# Designing a minibinder against the UPF0301 protein AMS19_09185

The target was the bacterial UPF0301 protein AMS19_09185.

Target sequence: MESLRGQLLISSGGLYDPNFRHTVVLIGEHTAEGALGVVLNRALNVSVSDAVPPLSDLVPTGEPLFQGGPVQPSSPVLLAELVRPDLADVLVFGSVGFLVGEVPEDIGGRVLRARVYAGYSGWGPGQLEQELSDDSWIIEPAREDDVFTEQPDLLWSRVLGRKGPEYRRLSRMPYDPSMN

Starting binder sequence: MTRKELLAAMLRVARKELKRELGDDEAADRMRLFKVKEEGGDWIFNVVAETDGETSVISQVRVPEADAYQ

The predicted pose of the binder on its target:
């Protein structure tokens, strides 16, 4: 299977589960051994400056901490648009990549935009492929503005809408599956 | 010990201390710990918890770096 690195996984509108409603995941790595990604649109109601002060200067004032997934929730994950791609610890697409571990003191001069995630999402071998075959996800290439959107609550509908009219209609359908 | 390994060890030390302070291992394991600073041979972590749908910093845990080597 071709790698989904740099792709968005957009949750299907067909399943009734409030915990997965309108989820958009960026895939950072995808190999035969599994996949890693971050949920882009789950803002927590705590700011980076309150929760993770050492990272506060890399993000806008008042920027919320995001929930990237359940794996290692005490390890902040920094996703950044960098001045050069080779500055990323894990390059995802274009000049967007992860910075892992302790961030160098002078990193601010190398970062154009950043967002901080608590934890990440993981898939074991074959798991993502199975979820795709079950129509759990719609795939769309990521853009920088998807990652750094100032309107995470609108991200799901926006990325679906740009795929075309069929997906735009899906993005507007009521959540209640009994509606007709 | 690398800085990455030391951070992991210090997270374990901080979580052990949090469990002792709370007396509730399950509650402690649901909370996030984020390093704030190193000060005077100690590491200071924010404790972040969700209560009634609200996420906030509820306390701090201070632990000696020396405990990572014990």
């Amino acid at each position: 299977m071709e790698s989904l690195r740099g792709q968005l996984l957009i949750s299907s509108g067909g399943l009734y589960d409030p915990n997965f409603r309108h989820t958009v995941v960026l895939i950072g790595e995808h190999t035969a051994e599994g996949a890693l990604g971050v949920v882009l649109n789950r803002a927590l109601n705590v700011s980076v400056s309150d929760a993770v002060p050492p990272l506060s200067d890399l993000v806008p004032t008042g920027e919320p901490l995001f929930q990237g997934g359940p794996v290692q929730p005490s390890s902040p994950v920094l996703l950044a648009e960098l001045v050069r791609p080779d500055l990323a610890d894990v390059l995802v697409f274009g000049s967007v990549g992860f910075l892992v571990g302790e961030v160098p003191e002078d990193i601010g001069g190398r970062v154009l935009r950043a967002r901080v995630y608590a934890g990440y999402s993981g898939w074991g071998p074959g798991q993502l492929e199975q979820e795709l075959s079950d129509d759990s996800w719609i795939i769309e290439p990521a853009r920088e503005d998807d990652v750094f959107t100032e309107q995470p609550d609108l991200l799901w509908s926006r990325v679906l809408g740009r795929k075309g009219p069929e997906y735009r209609r899906l993005s507007r359908m009521p959540y209640d599956p009994s509606m007709n | 010990m690398t800085r990455k390994e030391l951070l992991a060890a210090m997270l374990r030390v901080a979580r052990k201390e949090l469990k002792r302070e709370l007396g509730d291992d399950e509650a402690a394991d649901r909370m996030r710990l984020f390093k704030v600073k190193e000060e005077g041979g100690d590491w200071i972590f924010n404790v972040v918890a969700e209560t009634d749908g609200e996420t906030s910093v509820i306390s701090q845990v201070r632990v000696p770096e020396a405990d990572a080597y014990q």

Every structure and binding outcome described here was computed, not measured.

## 1. R32W+L33H+V57L

In the binder's first strand, R32 lay against target P73 and A118, and the L33 backbone hydrogen-bonded to target S74. In its third strand, V57 touched target D50. The variant scored far below the starting design. It could not be placed reliably on the target, leaving the responsible mutation unclear.

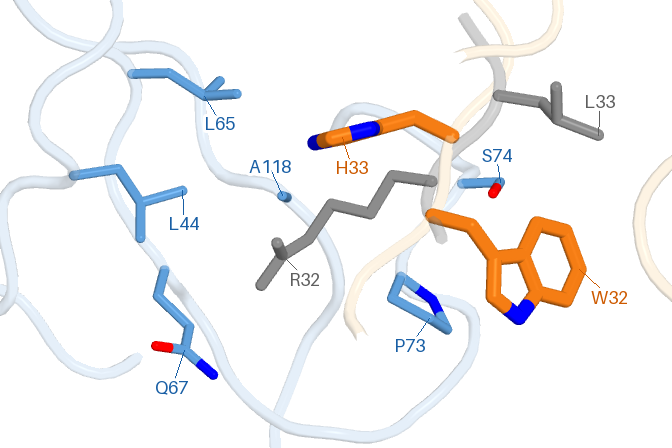
R32W and L33H overlaid on the earlier pose near target P73, S74 and A118, with old side chains gray, new ones orange and target residues blue. Here and below, any dashes link polar atoms that lie close in one sampled model; the discussion ignores those that don't recur across predictions.

## 2. R15Q+K35M+V36W

R15, in the binder's first helix, hydrogen-bonded to target S74. On the first strand, K35 formed a salt bridge with target E102, and V36 touched target P53. The modelled interaction got much weaker.

The binder shifted: M35 met target S74 and S75, W36 covered target V52, P53 and P54, and Q15 had no lasting partner. Despite other gains, binder R3, R32 and F34 lost contact with target E102, P73 and S74, respectively. The bulky tryptophan may have forced this unfavorable trade.

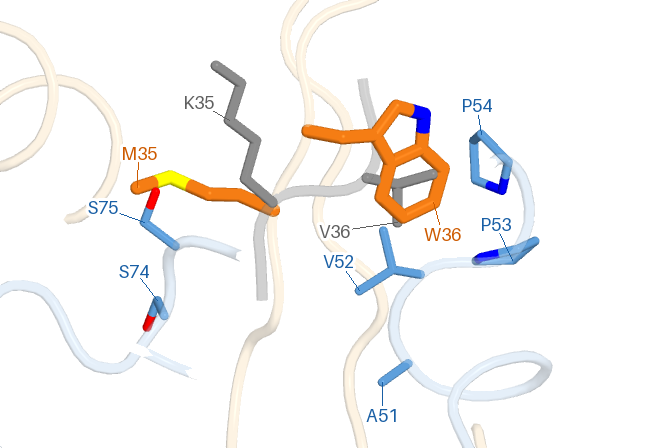
V36W and K35M near target V52, P53, P54, S74 and S75, with the old binder overlaid on the new pose.

## 3. R3N+K35H

Binder R3, in the first helix, and K35 both formed salt bridges with target E102. Replacing them gave a far poorer predicted binder with no dependable placement. Asparagine is neutral and histidine mostly so, which may have left the target's glutamate uncompensated beside binder E38.

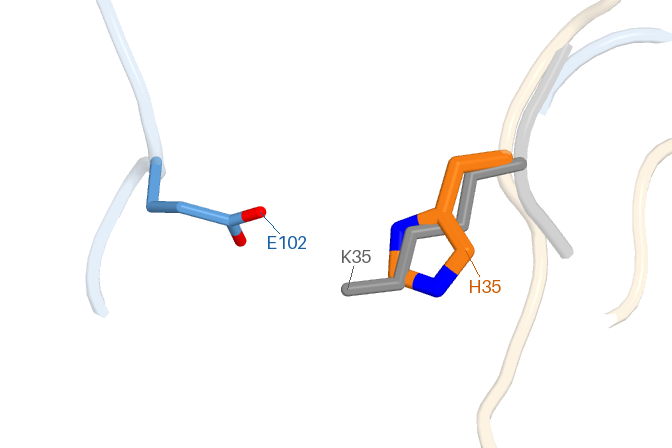
K35H beside target E102.

## 4. K35L+F45Y+E54Q

Binder K35 paired with target E102, F45 in the second strand had no regular target partner, and E54 in the third grazed target N45. Predicted binding was stronger, and all three mutations were carried forward in the new running best.

Q54 hydrogen-bonded to target N45, L35 brushed target P54, and binder L11 settled against target S74. The K35 salt bridge was therefore dispensable here. Glutamine, which both donates and accepts hydrogen bonds, may suit the target's asparagine better, though its effect was not isolated.

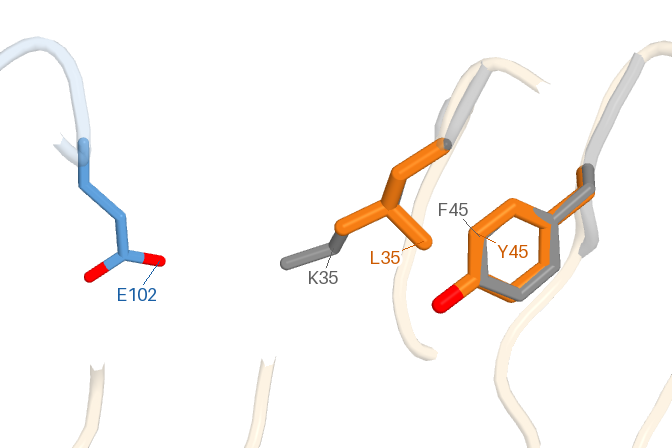
K35L and F45Y, shown with target E102.

## 5. R15E+R32G

Binder R15 hydrogen-bonded to target S74, while R32 rested on target P73 and A118. The pair of mutations was predicted to destabilize the complex severely, and no trustworthy arrangement emerged. Glycine offers no side chain for packing and tends to loosen strands, while glutamate cannot replace arginine as a hydrogen-bond donor. Either could have mattered.

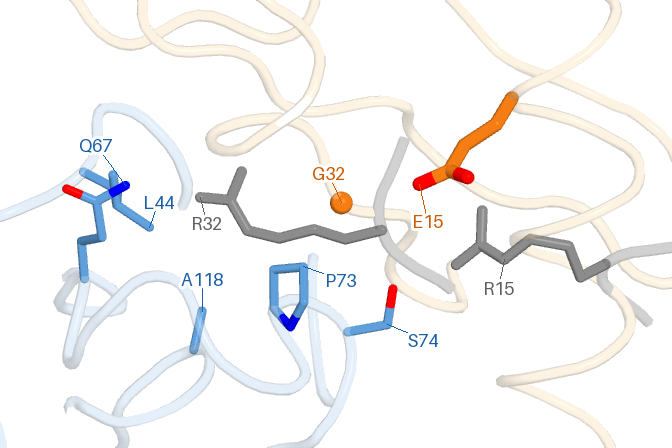
R32G and R15E near target P73, S74 and A118.

## 6. R15E+T55G

Here the mutation of R15, a partner of target S74, accompanied one in the third strand, where T55 hydrogen-bonded to target N45 and touched target V46. The variant scored far below the running best, with its position unresolved. Losing threonine's packing may have hurt, but R15E, shared with the previous variant, could also account for both results.

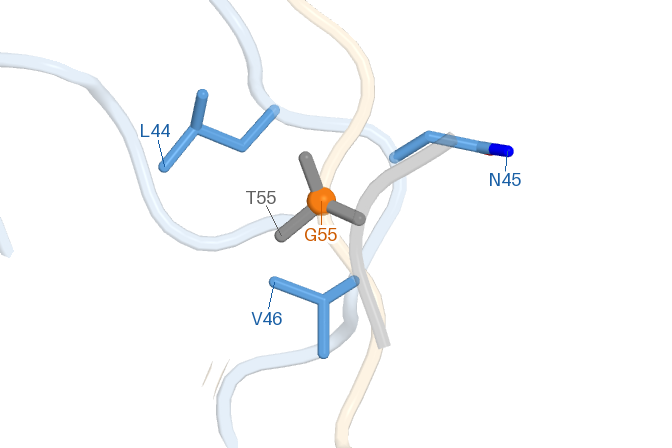
T55G beside target L44, N45 and V46.

## 7. L11Y+S56G

L11, in the binder's first helix, leaned on target S74, and S56 in the third strand only skimmed target V46. Predicted binding became much weaker, and the new contacts could not be established. Tyrosine may have been too large for leucine's place, or glycine may have made the strand too flexible.

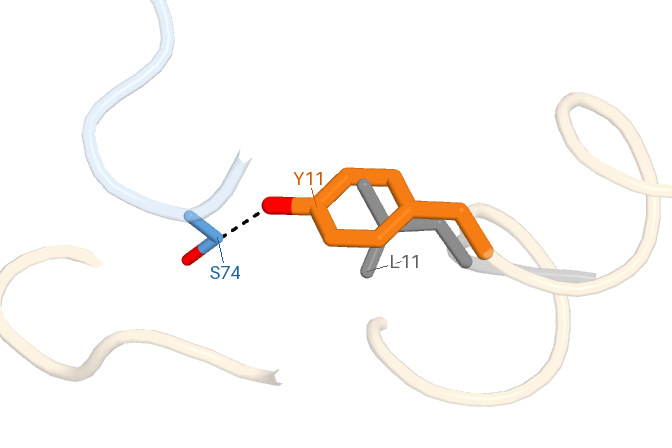
L11Y beside target S74.

## 8. R3N+R32N+T55A

These binder positions reached separate patches: R3 met target E102, R32 met target P73 and A118, and T55 met target N45 and V46. The result was a much poorer predicted binder without a convincing pose. Shortening all three side chains probably removed several supports at once.

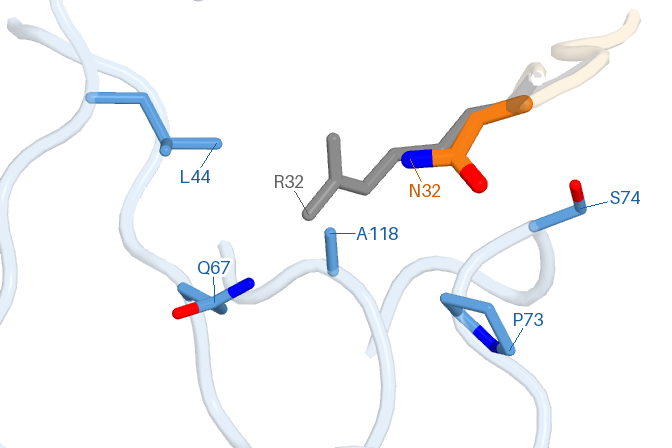
R32N near target P73, S74 and A118.

## 9. R3H+R32M+F34S

Binder R3 paired with target E102, and R32 touched target P73 and A118. F34, on the first strand, nestled among target A51, V52, L65, S74 and P76. The modelled interaction weakened sharply, leaving no reliable geometry. A small, polar serine would fill that largely nonpolar pocket poorly, although the accompanying mutations prevented firm attribution.

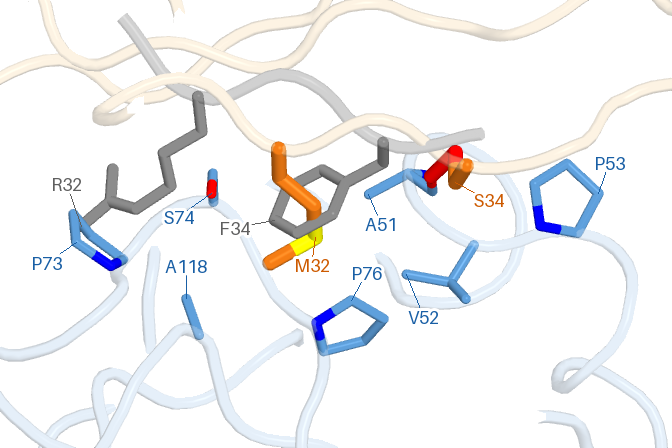
F34S and R32M near target A51, V52, P73, P76 and A118.

## 10. L33F+F34L+E38A

Along the binder's first strand, the L33 backbone bonded to target S74, F34 occupied the pocket around target V52, and E38 sat near the like-charged target E102. This variant scored far below the running best and could not be positioned with confidence. Any relief of charge repulsion was apparently outweighed, perhaps by removing the aromatic ring from the pocket.

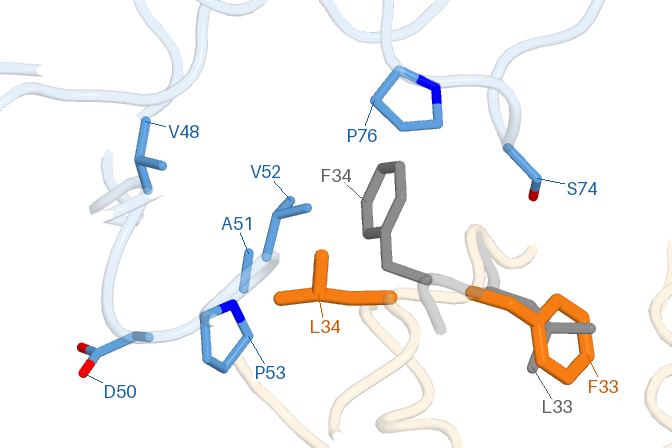
F34L and L33F overlaid on the earlier pose near target A51, V52, S74 and P76.

## 11. R3W+F34M

Binder R3 supplied the salt bridge to target E102, and F34 reached target V52, L65 and their neighbors. Predicted binding was far weaker, with the bound arrangement uncertain. Methionine is hydrophobic but may not reproduce the fit of a flat ring. Losing arginine's charge was an equally plausible cause.

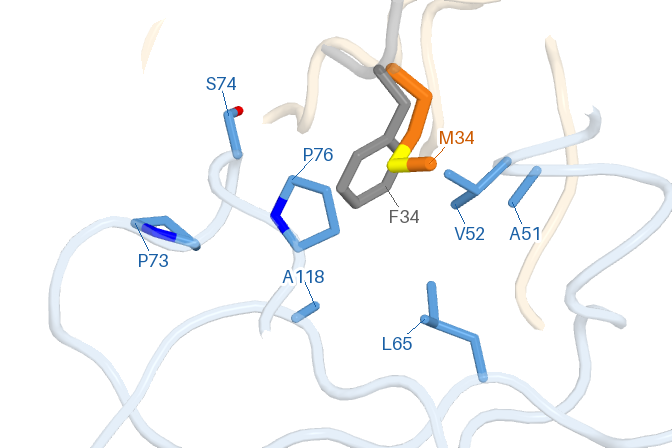
F34M overlaid on the earlier pose among target A51, V52, L65, S74 and P76.

## 12. L33S+V57G

Binder L33 held target S74 through its backbone, and V57 lay against target D50. The mutations were predicted to destabilize the complex greatly, and no credible pose remained. Serine retains the same backbone groups, so the damage may have come through less stable strands or the loss of valine's packing.

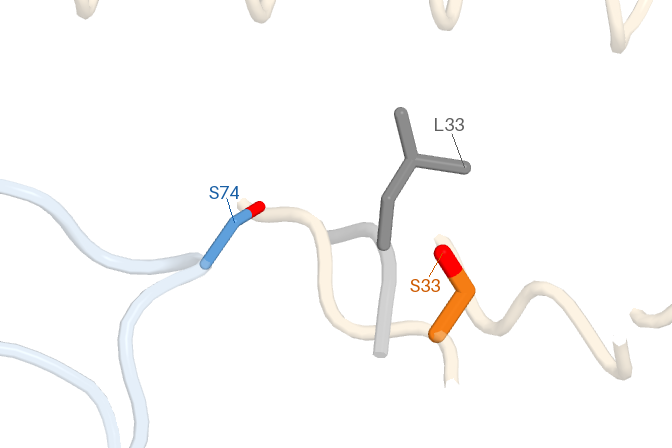
L33S overlaid on the earlier pose beside target S74.

## 13. R32D+F34L+V36L

These alternating residues formed the target-facing side of the first strand: R32 on target P73 and A118, F34 in the pocket, and V36 on target P53. The modelled interaction got far weaker, and its contacts were unresolved. Adding a short acidic group while reshaping two hydrophobic side chains probably spoiled the fit of this face.

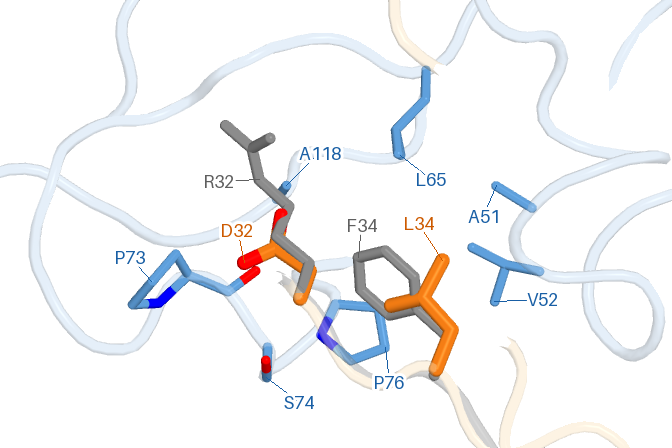
F34L and R32D overlaid on the earlier pose near target V52, L65, P73, P76 and A118.

## 14. L33A+L35F

Binder L33 made its backbone bond to target S74, while L35 had only glancing contact with target P54. The variant was a far poorer predicted binder, lacking a well-defined placement. The earlier contacts did not explain so large a loss, since neither side chain engaged the target much.

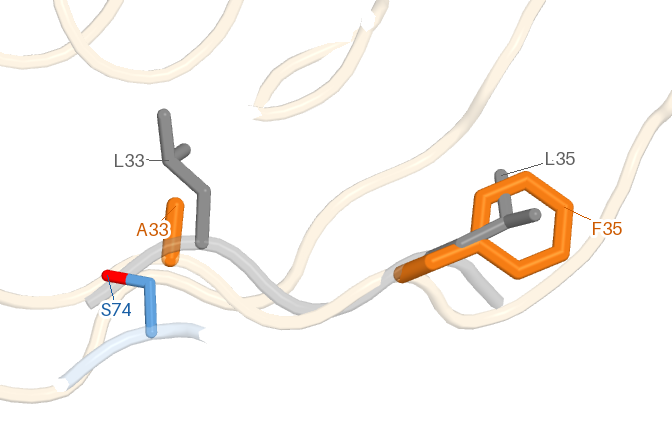
L33A and L35F near target S74.

## 15. G53T+T55H

Binder G53, in a loop, and nearby T55 both made backbone hydrogen bonds to target N45, and T55 also touched target V46. Predicted binding weakened greatly, with no dependable structure for the complex. Glycine permits turns that threonine resists, and histidine favors strands less than threonine does, so either mutation might have misaligned this segment.

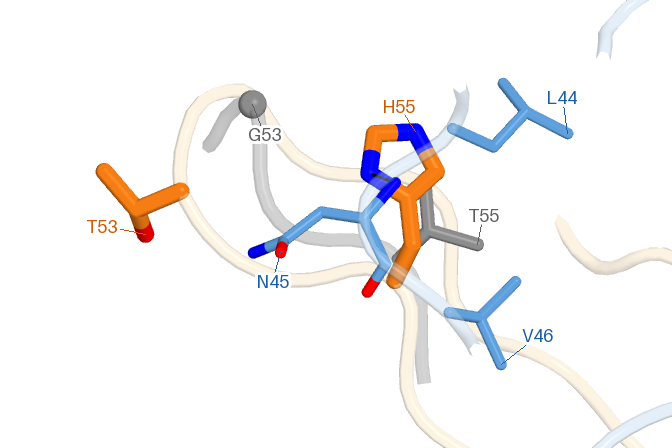
T55H and G53T beside target L44, N45 and V46.

## 16. R32M+I58T

Binder R32 rested against target P73 and A118, whereas I58 in the third strand had no persistent target contact. The variant scored far above the running best and replaced it, carrying both mutations forward.

M32 kept contact with target P73, and T58 still had no regular partner, so no added contact explained the gain. Methionine may suit the proline by offering a flexible nonpolar chain without a charge, or T58 may have acted through the fold. R32M had also appeared in variant 9, where its companions probably caused the loss.

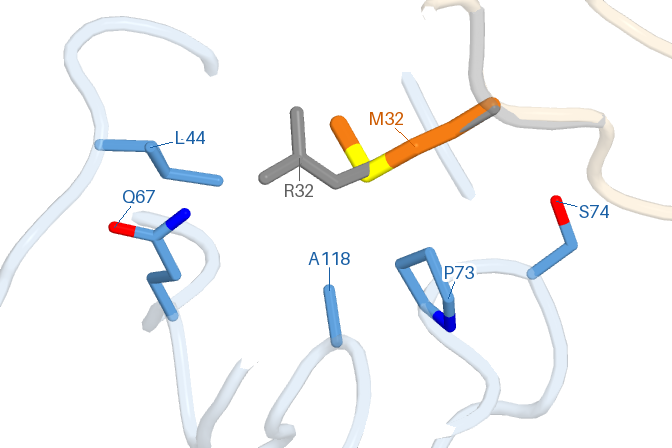
R32M near target P73, S74 and A118.

## 17. M32I+T55I

In the running best, M32 touched target P73, while T55 touched target V46 and bonded through its backbone to target N45. The modelled interaction became much weaker.

Both isoleucines kept these contacts, with I32 adding target S74 and I55 adding target L44. However, binder G53 lost its backbone hydrogen bond to target N45. The branched side chains may have gained packing at the expense of backbone alignment.

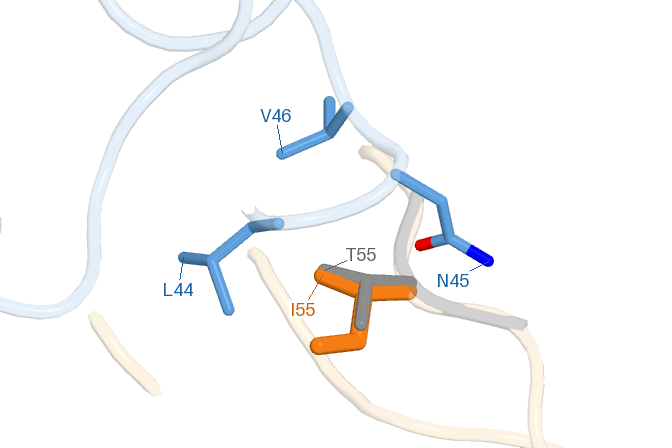
T55I beside target L44, N45 and V46.

## The best design and what the target wants

The best design was variant 16, which carried R32M+K35L+F45Y+E54Q+I58T and was a far better predicted binder than the start.

Final binder sequence: MTRKELLAAMLRVARKELKRELGDDEAADRMMLFLVKEEGGDWIYNVVAETDGQTSVTSQVRVPEADAYQ

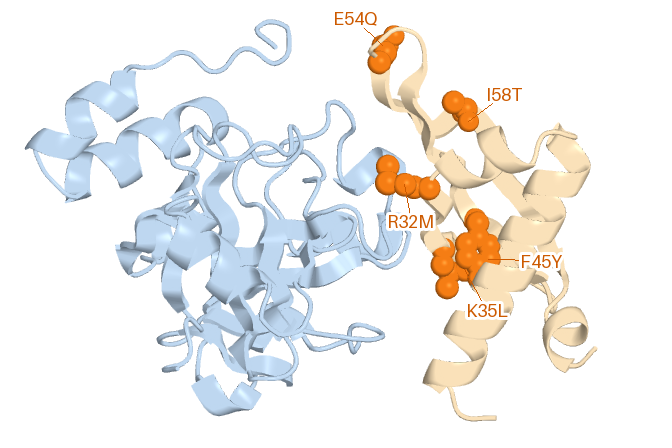
The final complex, with the target pale blue, the binder pale orange and side chains that differ from the start as orange spheres.

The predictions favored a hydrophobic face on the binder's first strand: flexible M32 on target P73, aromatic F34 in the pocket around target V52, L65 and P76, and compact V36 on target P53. Binder V48 and V57 added packing against target A51 and D50, as L7 and L11 did against target E102 and S74.

Polar contacts surrounded this face. Backbone hydrogen bonds joined binder L33 to target S74, and binder G53 and T55 to target N45. Binder N46 bonded to the backbone of target D50 and A51, R15 bonded to target S74, and positively charged R3 paired with target E102. The favored design also had uncharged residues at binder positions 35 and 54.

Because mutations always came in groups, these individual preferences remained inferences. Taken together, the predictions argued against replacing binder R3, R15, L33, F34 or T55, putting glycine into the strands, and adding bulk that wins new contacts while displacing existing ones.